# Mutating a minibinder against a Flavobacterium endonuclease

The target is an endonuclease from Flavobacterium: MKMENTNYIIYKAQNIITGECYIGATTKSIEERKQDHLQKANSGSSQKFHDAITTSGAGNFVWEQLDTASNPNELAEKETKYIYDFKAQEEGYNSDCGGGFQKLVYQYNENGILIETYNNLTEIKETLGIDKQRISSACLNSKMYDGFFWSYRQLEKIIPKTDFRLKAVNQYSLNQEFIENFKSASEASRKTGISKSCITKCCRNERKSSGGYIWNYL

The starting binder: DIEDEFNEDFENFEASDEFMNFAADMIAILRMETEDAADDVAQYKAMIEITKEKIRESKDPNMRKGLLYTLAVLKVLLAEEEAEEAEEAQ

Here is the predicted structure of the unmutated complex.
Amino acid sequence: MKMENTNYIIYKAQNIITGECYIGATTKSIEERKQDHLQKANSGSSQKFHDAITTSGAGNFVWEQLDTASNPNELAEKETKYIYDFKAQEEGYNSDCGGGFQKLVYQYNENGILIETYNNLTEIKETLGIDKQRISSACLNSKMYDGFFWSYRQLEKIIPKTDFRLKAVNQYSLNQEFIENFKSASEASRKTGISKSCITKCCRNERKSSGGYIWNYL
Amino acid sequence: DIEDEFNEDFENFEASDEFMNFAADMIAILRMETEDAADDVAQYKAMIEITKEKIRESKDPNMRKGLLYTLAVLKVLLAEEEAEEAEEAQ
């Protein structure tokens, strides 16, 4: 495991009486976060989960780690995923679909190299004077804006979405051994049966692999 | 109607960091749920339909506004991807 000295944890607190659960994310230990929840429940918090702790008794909840994350953005994404998977909003104690952490924003130069990390969109607006919606859109579509690439994901290198009619694609095994070169993602898709969208996501570093292979632009 | 609600709310909506972060998180989930789509255009279309369903099921006004903003962002992303595919076909 490569998450050295990190406290990015997704956890579940399950009520053994009702079977209902709460999904949470924390940068603390599970025990510390548990005590925070117990203190808030004891202090009269009216949140759904805290009410359940008071009503069912704290000793009737089983706390377990479900996953870890390498950064706050991944933590928020995983929290939302687990809330969805366990139906913790619909049938459990979560009030919303998760998230709510600040989102780090990564800035890359024109060569796709990371040059700065910002704590949130507001910091970018205050520092650079750039409209927050423009930065958010650039993060979501992986396009250059204001001379830089912007992302919510920390990537080793970002590959811009440009004219792909001329971009060759290389196929590698999961052991990173070269297999074949294709003139385009469309050609690779036709010859392998693997979705063009999935291949191009790999080439743009939005995905590690597709169809059991690693894909990169030449 | 979702389309009427969408048009009225979006024209005057100024997104906070909270709503932009919500849309980013929702889109990340939707990408995972639709990762088997044939291409980016198909993927955005599938994400739009799922978002519309979540709006129909939502009863919380703030959740609905977040989902409506998410829908607006997805429609922009779809339009941009469709324009790129048209250029690629030339």

All structures and binding outcomes here are computed predictions, and none comes from an assay.

## Trial 1: A28->M

A28, in the binder's second helix, rests against the target's E77. With methionine there, computed binding is essentially unchanged, and the starting design stays. M28 still touches E77, but the binder shifts, gaining contact with target Q89 while losing some polar links, including a salt bridge to target K196. These changes may cancel out.

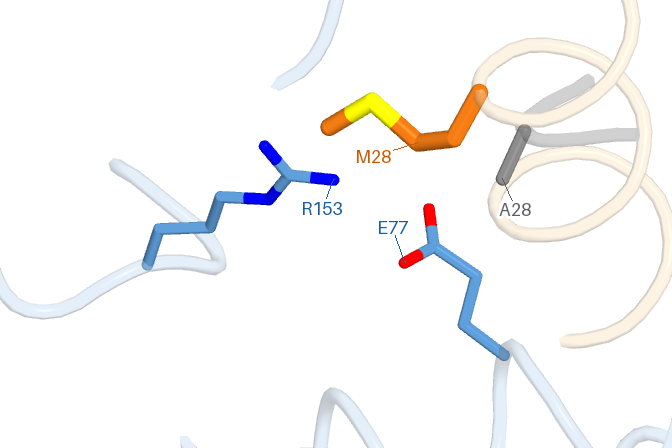
A28->M near target E77 and R153, with the old side chain gray, the new one orange and target residues blue. The close-ups each come from a single predicted structure, whose polar contacts are dashed; the discussion ignores those that don't recur across predictions.

## Trial 2: R31->F

Farther along helix 2, R31 hydrogen-bonds to the backbone of target L140. Computed binding drops sharply with phenylalanine, and the model cannot place the binder reliably. The ring has no hydrogen-bond donor, so a lost anchor is a likely cause.

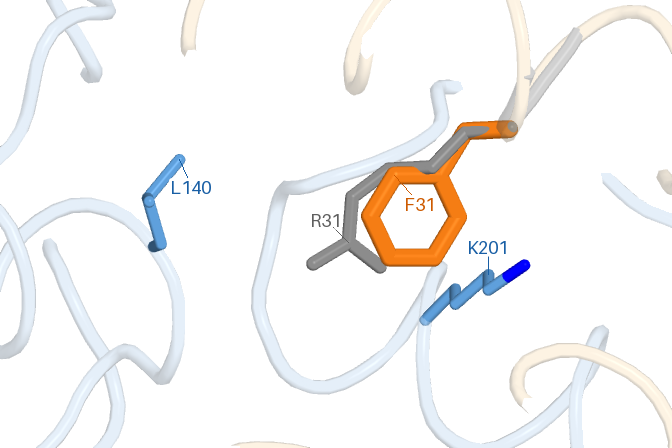
R31->F overlaid on the earlier pose, with target L140 and K201.

## Trial 3: A38->N

Binder loop residue A38 hydrogen-bonds through its backbone to target S195. The asparagine variant is less likely to bind, by the model, and its placement is uncertain. Asparagine has the same backbone groups, so perhaps its larger side chain disturbs the loop.

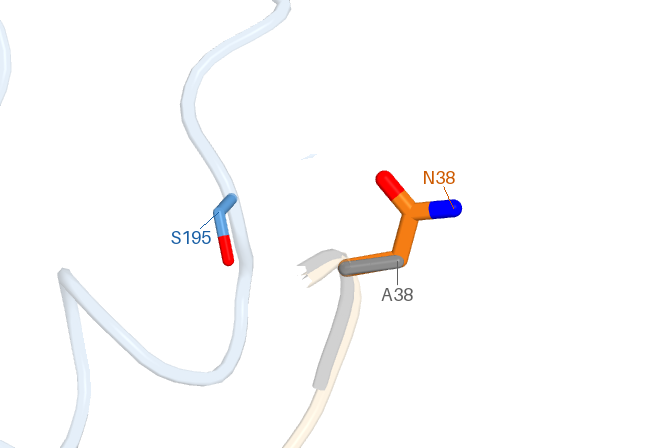
A38->N overlaid on the earlier pose, beside target S195.

## Trial 4: A24->S

A24 in helix 2 nestles against target K103 and Y152. Serine sends computed binding down, leaving no dependable pose. A hydroxyl may be costly to bury in this snug spot, and serine also favors helices less than alanine does.

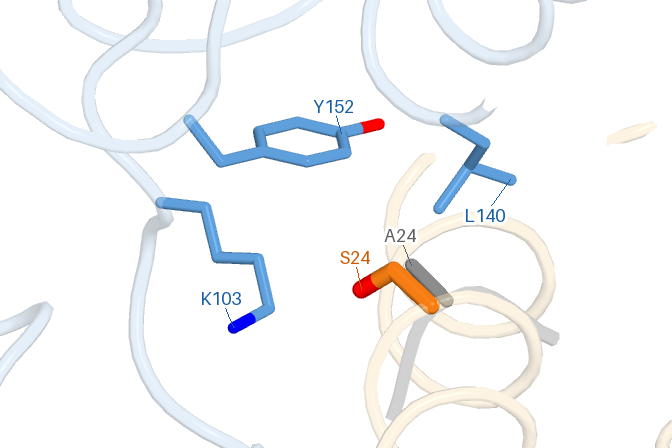
A24->S with target K103, L140 and Y152.

## Trial 5: N21->Q, E35->K, K54->E

N21 in helix 2 leans on target K103, while loop residue E35 grazes target R207 and K54 in helix 3 grazes target Y84. Together, these mutations make the design far less likely to bind, by the model. No clear pose emerges. Extra length at 21 or a positive charge near R207 could be responsible, but the effects cannot be separated.

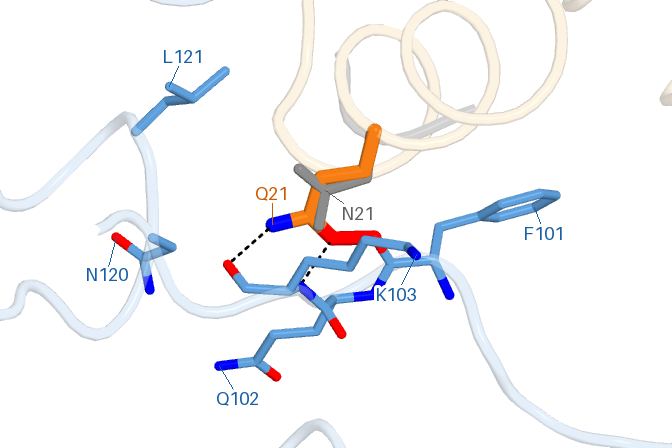
N21->Q among target F101, K103 and L121.

## Trial 6: D17->Q

D17 in helix 2 hydrogen-bonds to both the backbone and side chain of target T122, and forms a salt bridge with target K132. Computed binding falls steeply, and the binder has no settled position. Glutamine is neutral and longer, so it gives up the salt bridge and probably fits T122 poorly.

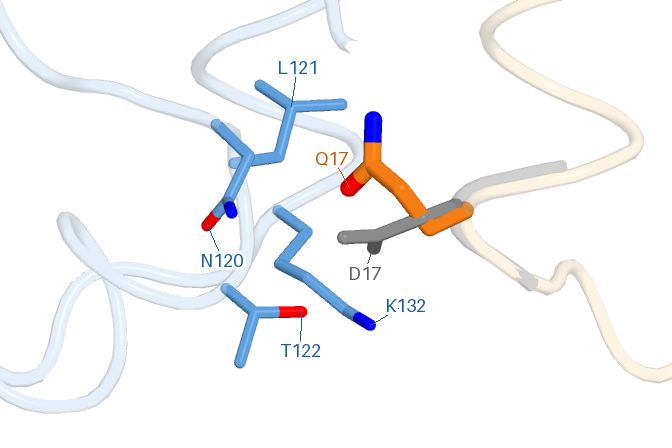
D17->Q overlaid on the earlier pose, with target T122 and K132.

## Trial 7: N21->D, D39->L, E87->G

N21 contacts target K103. Loop residue D39 brushes target S195 and S197, and E87 in helix 4 brushes target R165. The model finds this combination much less likely to bind and offers no trustworthy pose. A new charge at 21, a greasy loop residue or a helix-loosening glycine could each contribute.

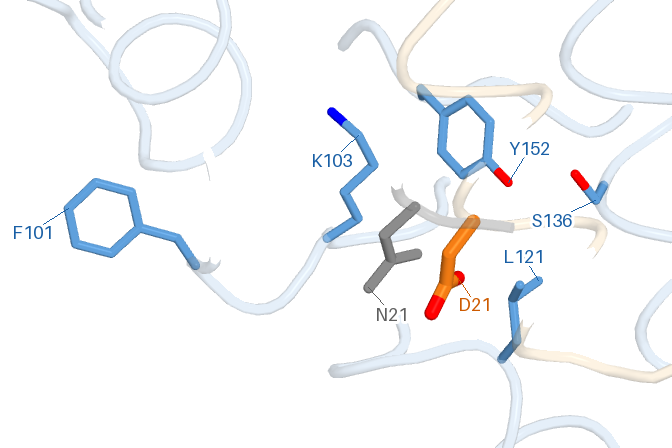
N21->D overlaid on the earlier pose, near target F101, K103 and Y152.

## Trial 8: V73->E

V73 in helix 4 only just reaches target L140. With glutamate, computed binding goes up, making this the best design so far. E73 hydrogen-bonds to the side chain and backbone of target S137 and lies against S137 and L140. Its reach and polar tip probably suit this mixed surface, outweighing lost links to target S195 and K196.

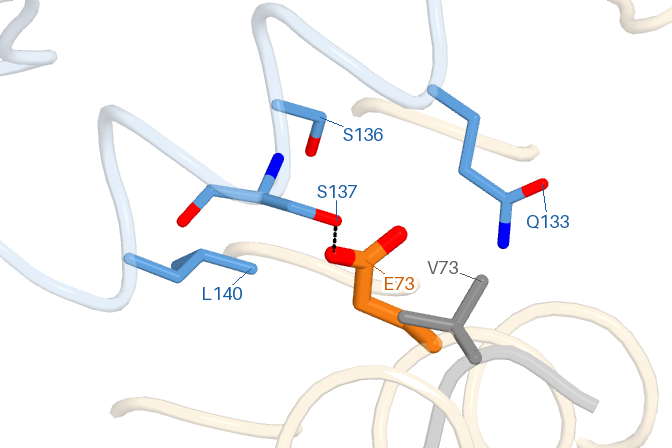
V73->E with target S136, S137 and L140.

## Trial 9: M20->I, I29->L

Both sit in helix 2, M20 against target L121, K132 and Q133, and I29 against target T80 and K81. The pair is more likely to bind, by the model, and joins E73 in the best design so far. I20 keeps L121 and K132, L29 has no consistent partner, and binder D25 now meets target A76. These contacts do not explain the gain or show which mutation matters.

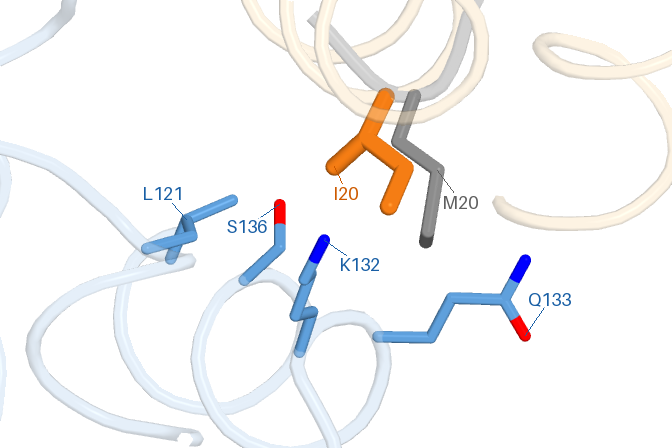
M20->I with target L121, K132 and Q133.

## Trial 10: F13->P, E14->D, N21->E

Binder loop residues F13 and E14 make no lasting target contact, while N21 now touches target G99 and K103. Computed binding goes down heavily, and the docking becomes unreliable. Glutamate may fit badly beside G99, though proline could also distort the loop leading into helix 2.

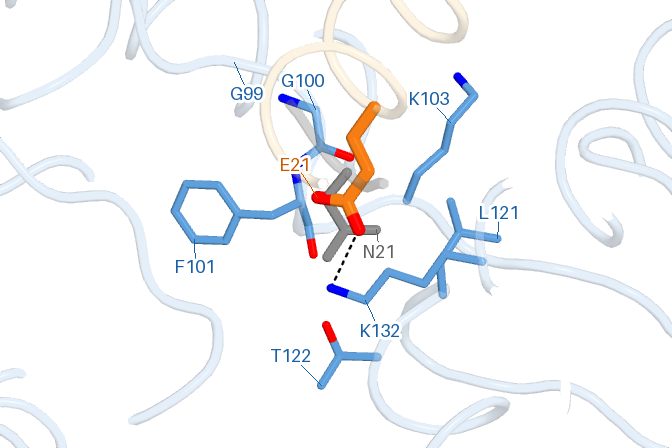
N21->E near target G99, G100 and K103.

## Trial 11: N21->R, L77->A

N21 sits against target G99 and K103, and L77 in helix 4 covers target S137, L140 and N141. This variant is far less likely to bind, by the model, which finds no convincing placement. Arginine brings bulk and like charge toward K103, while alanine removes much of a hydrophobic contact. Either could hurt.

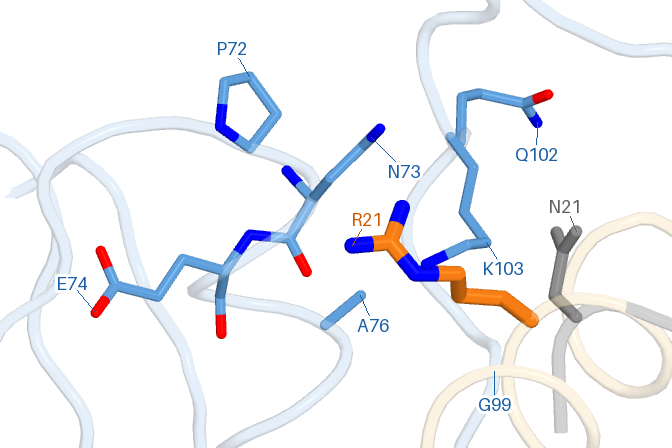
N21->R overlaid on the earlier pose, near target A76, G99 and K103.

## Trial 12: E84->K, E88->Y

In helix 4, E84 forms a salt bridge with target K143, though it also lies near acidic target D163. E88 touches target K167 and hydrogen-bonds to it through its own backbone. The result is a large fall in computed binding. In the shifted pose, K84 has no regular partner, Y88 lies against target R165 and L166, and binder E80 takes over K143. Removing acidic residues from this basic surface plausibly costs more than those contacts return.

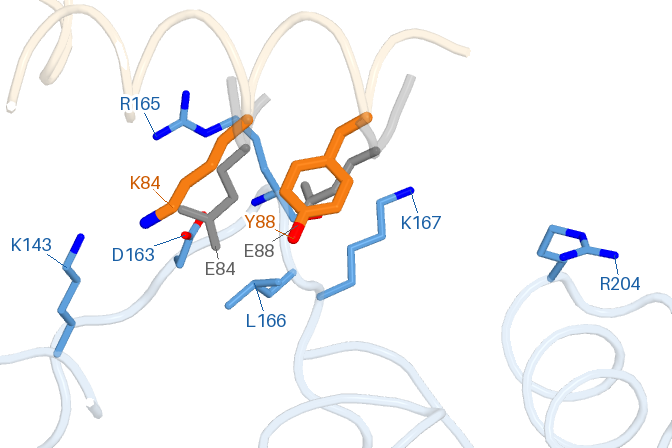
E84->K and E88->Y with target K143, D163, R165 and K167.

## Trial 13: F10->Q, N62->K

F10 in helix 1 has no persistent target contact, and N62 in helix 4 skims target S95 and C97. Computed binding rises, so both mutations enter the best design so far. Neither new side chain holds a target contact, and the binder shifts, taking its I27 off target L140. The contacts leave this gain unexplained.

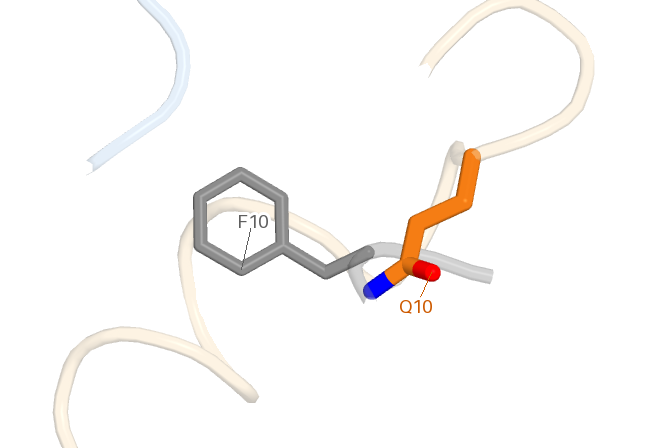
F10->Q with the old binder overlaid on the new pose and no target residue close enough to draw.

## Trial 14: E8->V, D25->N, A28->M

E8 in helix 1 makes no regular target contact, and A28 touches target E77. D25 in helix 2 meets target A76 and G99, hydrogen-bonds to the G100 backbone and pairs with K103, but sits near the like charge of E77. By the model, the design is more likely to bind, and all three mutations carry forward.

N25 hydrogen-bonds to target T80, K103 and the backbones of A76 and G98. M28 spans target E77 and L140, while V8 still has no partner. An amide can both donate and accept hydrogen bonds, and it escapes repulsion from E77. Since A28->M alone made little difference earlier, N25 is a plausible contributor, but it is never tested alone.

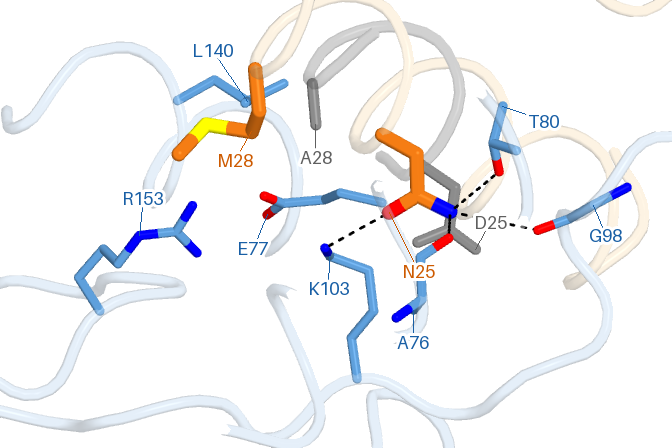
D25->N and A28->M with target A76, E77, T80, G98, K103 and L140.

## Trial 15: D39->A, E80->D, E87->H

Loop residue D39 lightly touches target S195 and S197. In helix 4, E80 hydrogen-bonds to target N141, and E87 has no steady partner. Computed binding goes down sharply. Although the pose shifts, D80 keeps N141 and adds a salt bridge to target K143, A39 grazes target S195 and C198, and H87 stays free. The contacts do not account for the loss, though reduced negative charge might contribute.

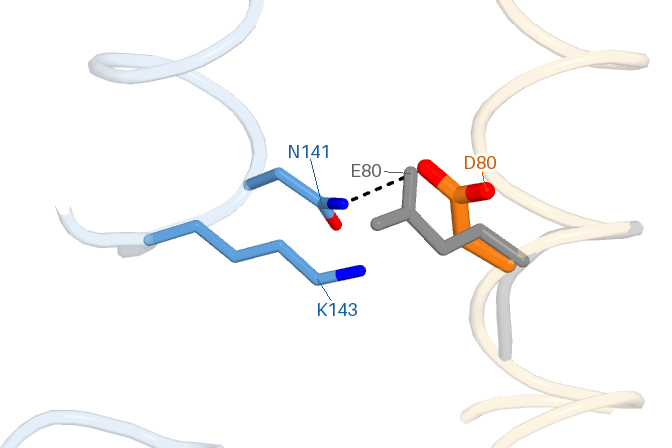
E80->D with target N141 and K143, the old binder overlaid on the new pose.

## Trial 16: A37->M

Binder loop residue A37 just brushes target C198. Methionine makes the design much less likely to bind, by the model. M37 finds no stable contact, and helix 2 moves from target D96 and G99 toward P72 and N73. The loop may not accommodate the extra bulk in its earlier position.

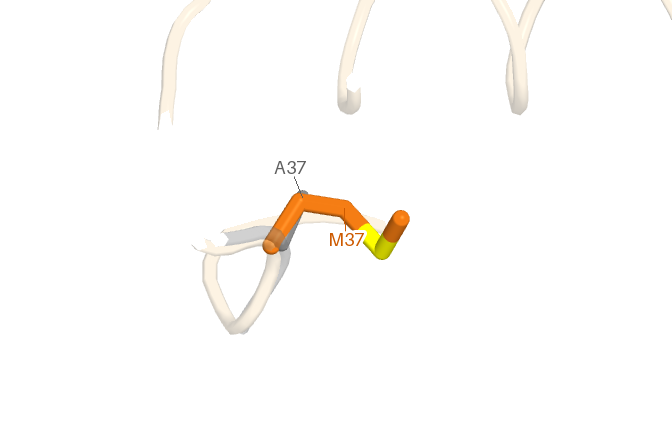
A37->M with the old binder overlaid on the new pose and no target residue close enough to draw.

## The final design

The overall best comes from trial 14 and carries E8->V, F10->Q, M20->I, D25->N, A28->M, I29->L, N62->K and V73->E. Its modelled interface is confident, and its computed binding is far above the starting design's.

Final sequence: DIEDEFNVDQENFEASDEFINFAANMIMLLRMETEDAADDVAQYKAMIEITKEKIRESKDPKMRKGLLYTLAELKVLLAEEEAEEAEEAQ

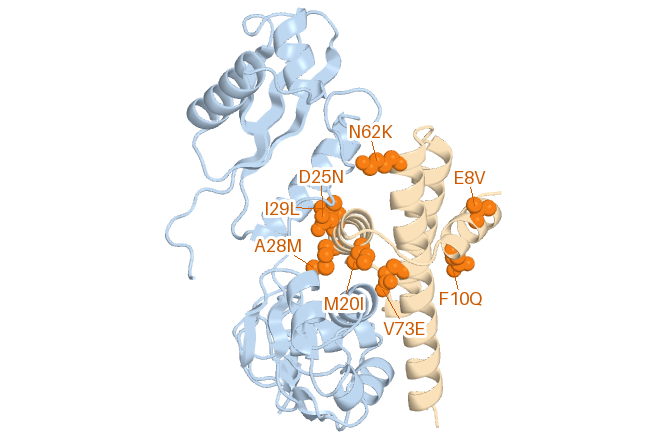
The final complex, with the target pale blue, the binder pale orange and the mutated side chains as orange spheres.

## What the predictions favor

Along binder helix 2, the predictions favor an acidic D17 for target T122 and K132, a small nonpolar A24 against K103 and Y152, and a hydrogen-bond donor, R31, for the L140 backbone. Neutral N25 appears to suit the polar groups around target E77 and T80. N21 is worth keeping beside target G99: every variant replacing it loses computed binding, although each carries other mutations too.

Target L140 draws nonpolar contacts from binder I27, M28 and L77, while neighboring S137 favors a long hydrogen-bond acceptor, E73. Binder E80 bonds to target N141, and acidic D40, E81, E84 and E88 meet the target's basic K201, K161, K143 and K196.

The predictions argue against enlarging binder A37 or A38, adding a hydroxyl at 24, or replacing the polar anchors at 17 and 31. More tentatively, they discourage trimming L77 or stripping negative charge from helix 4.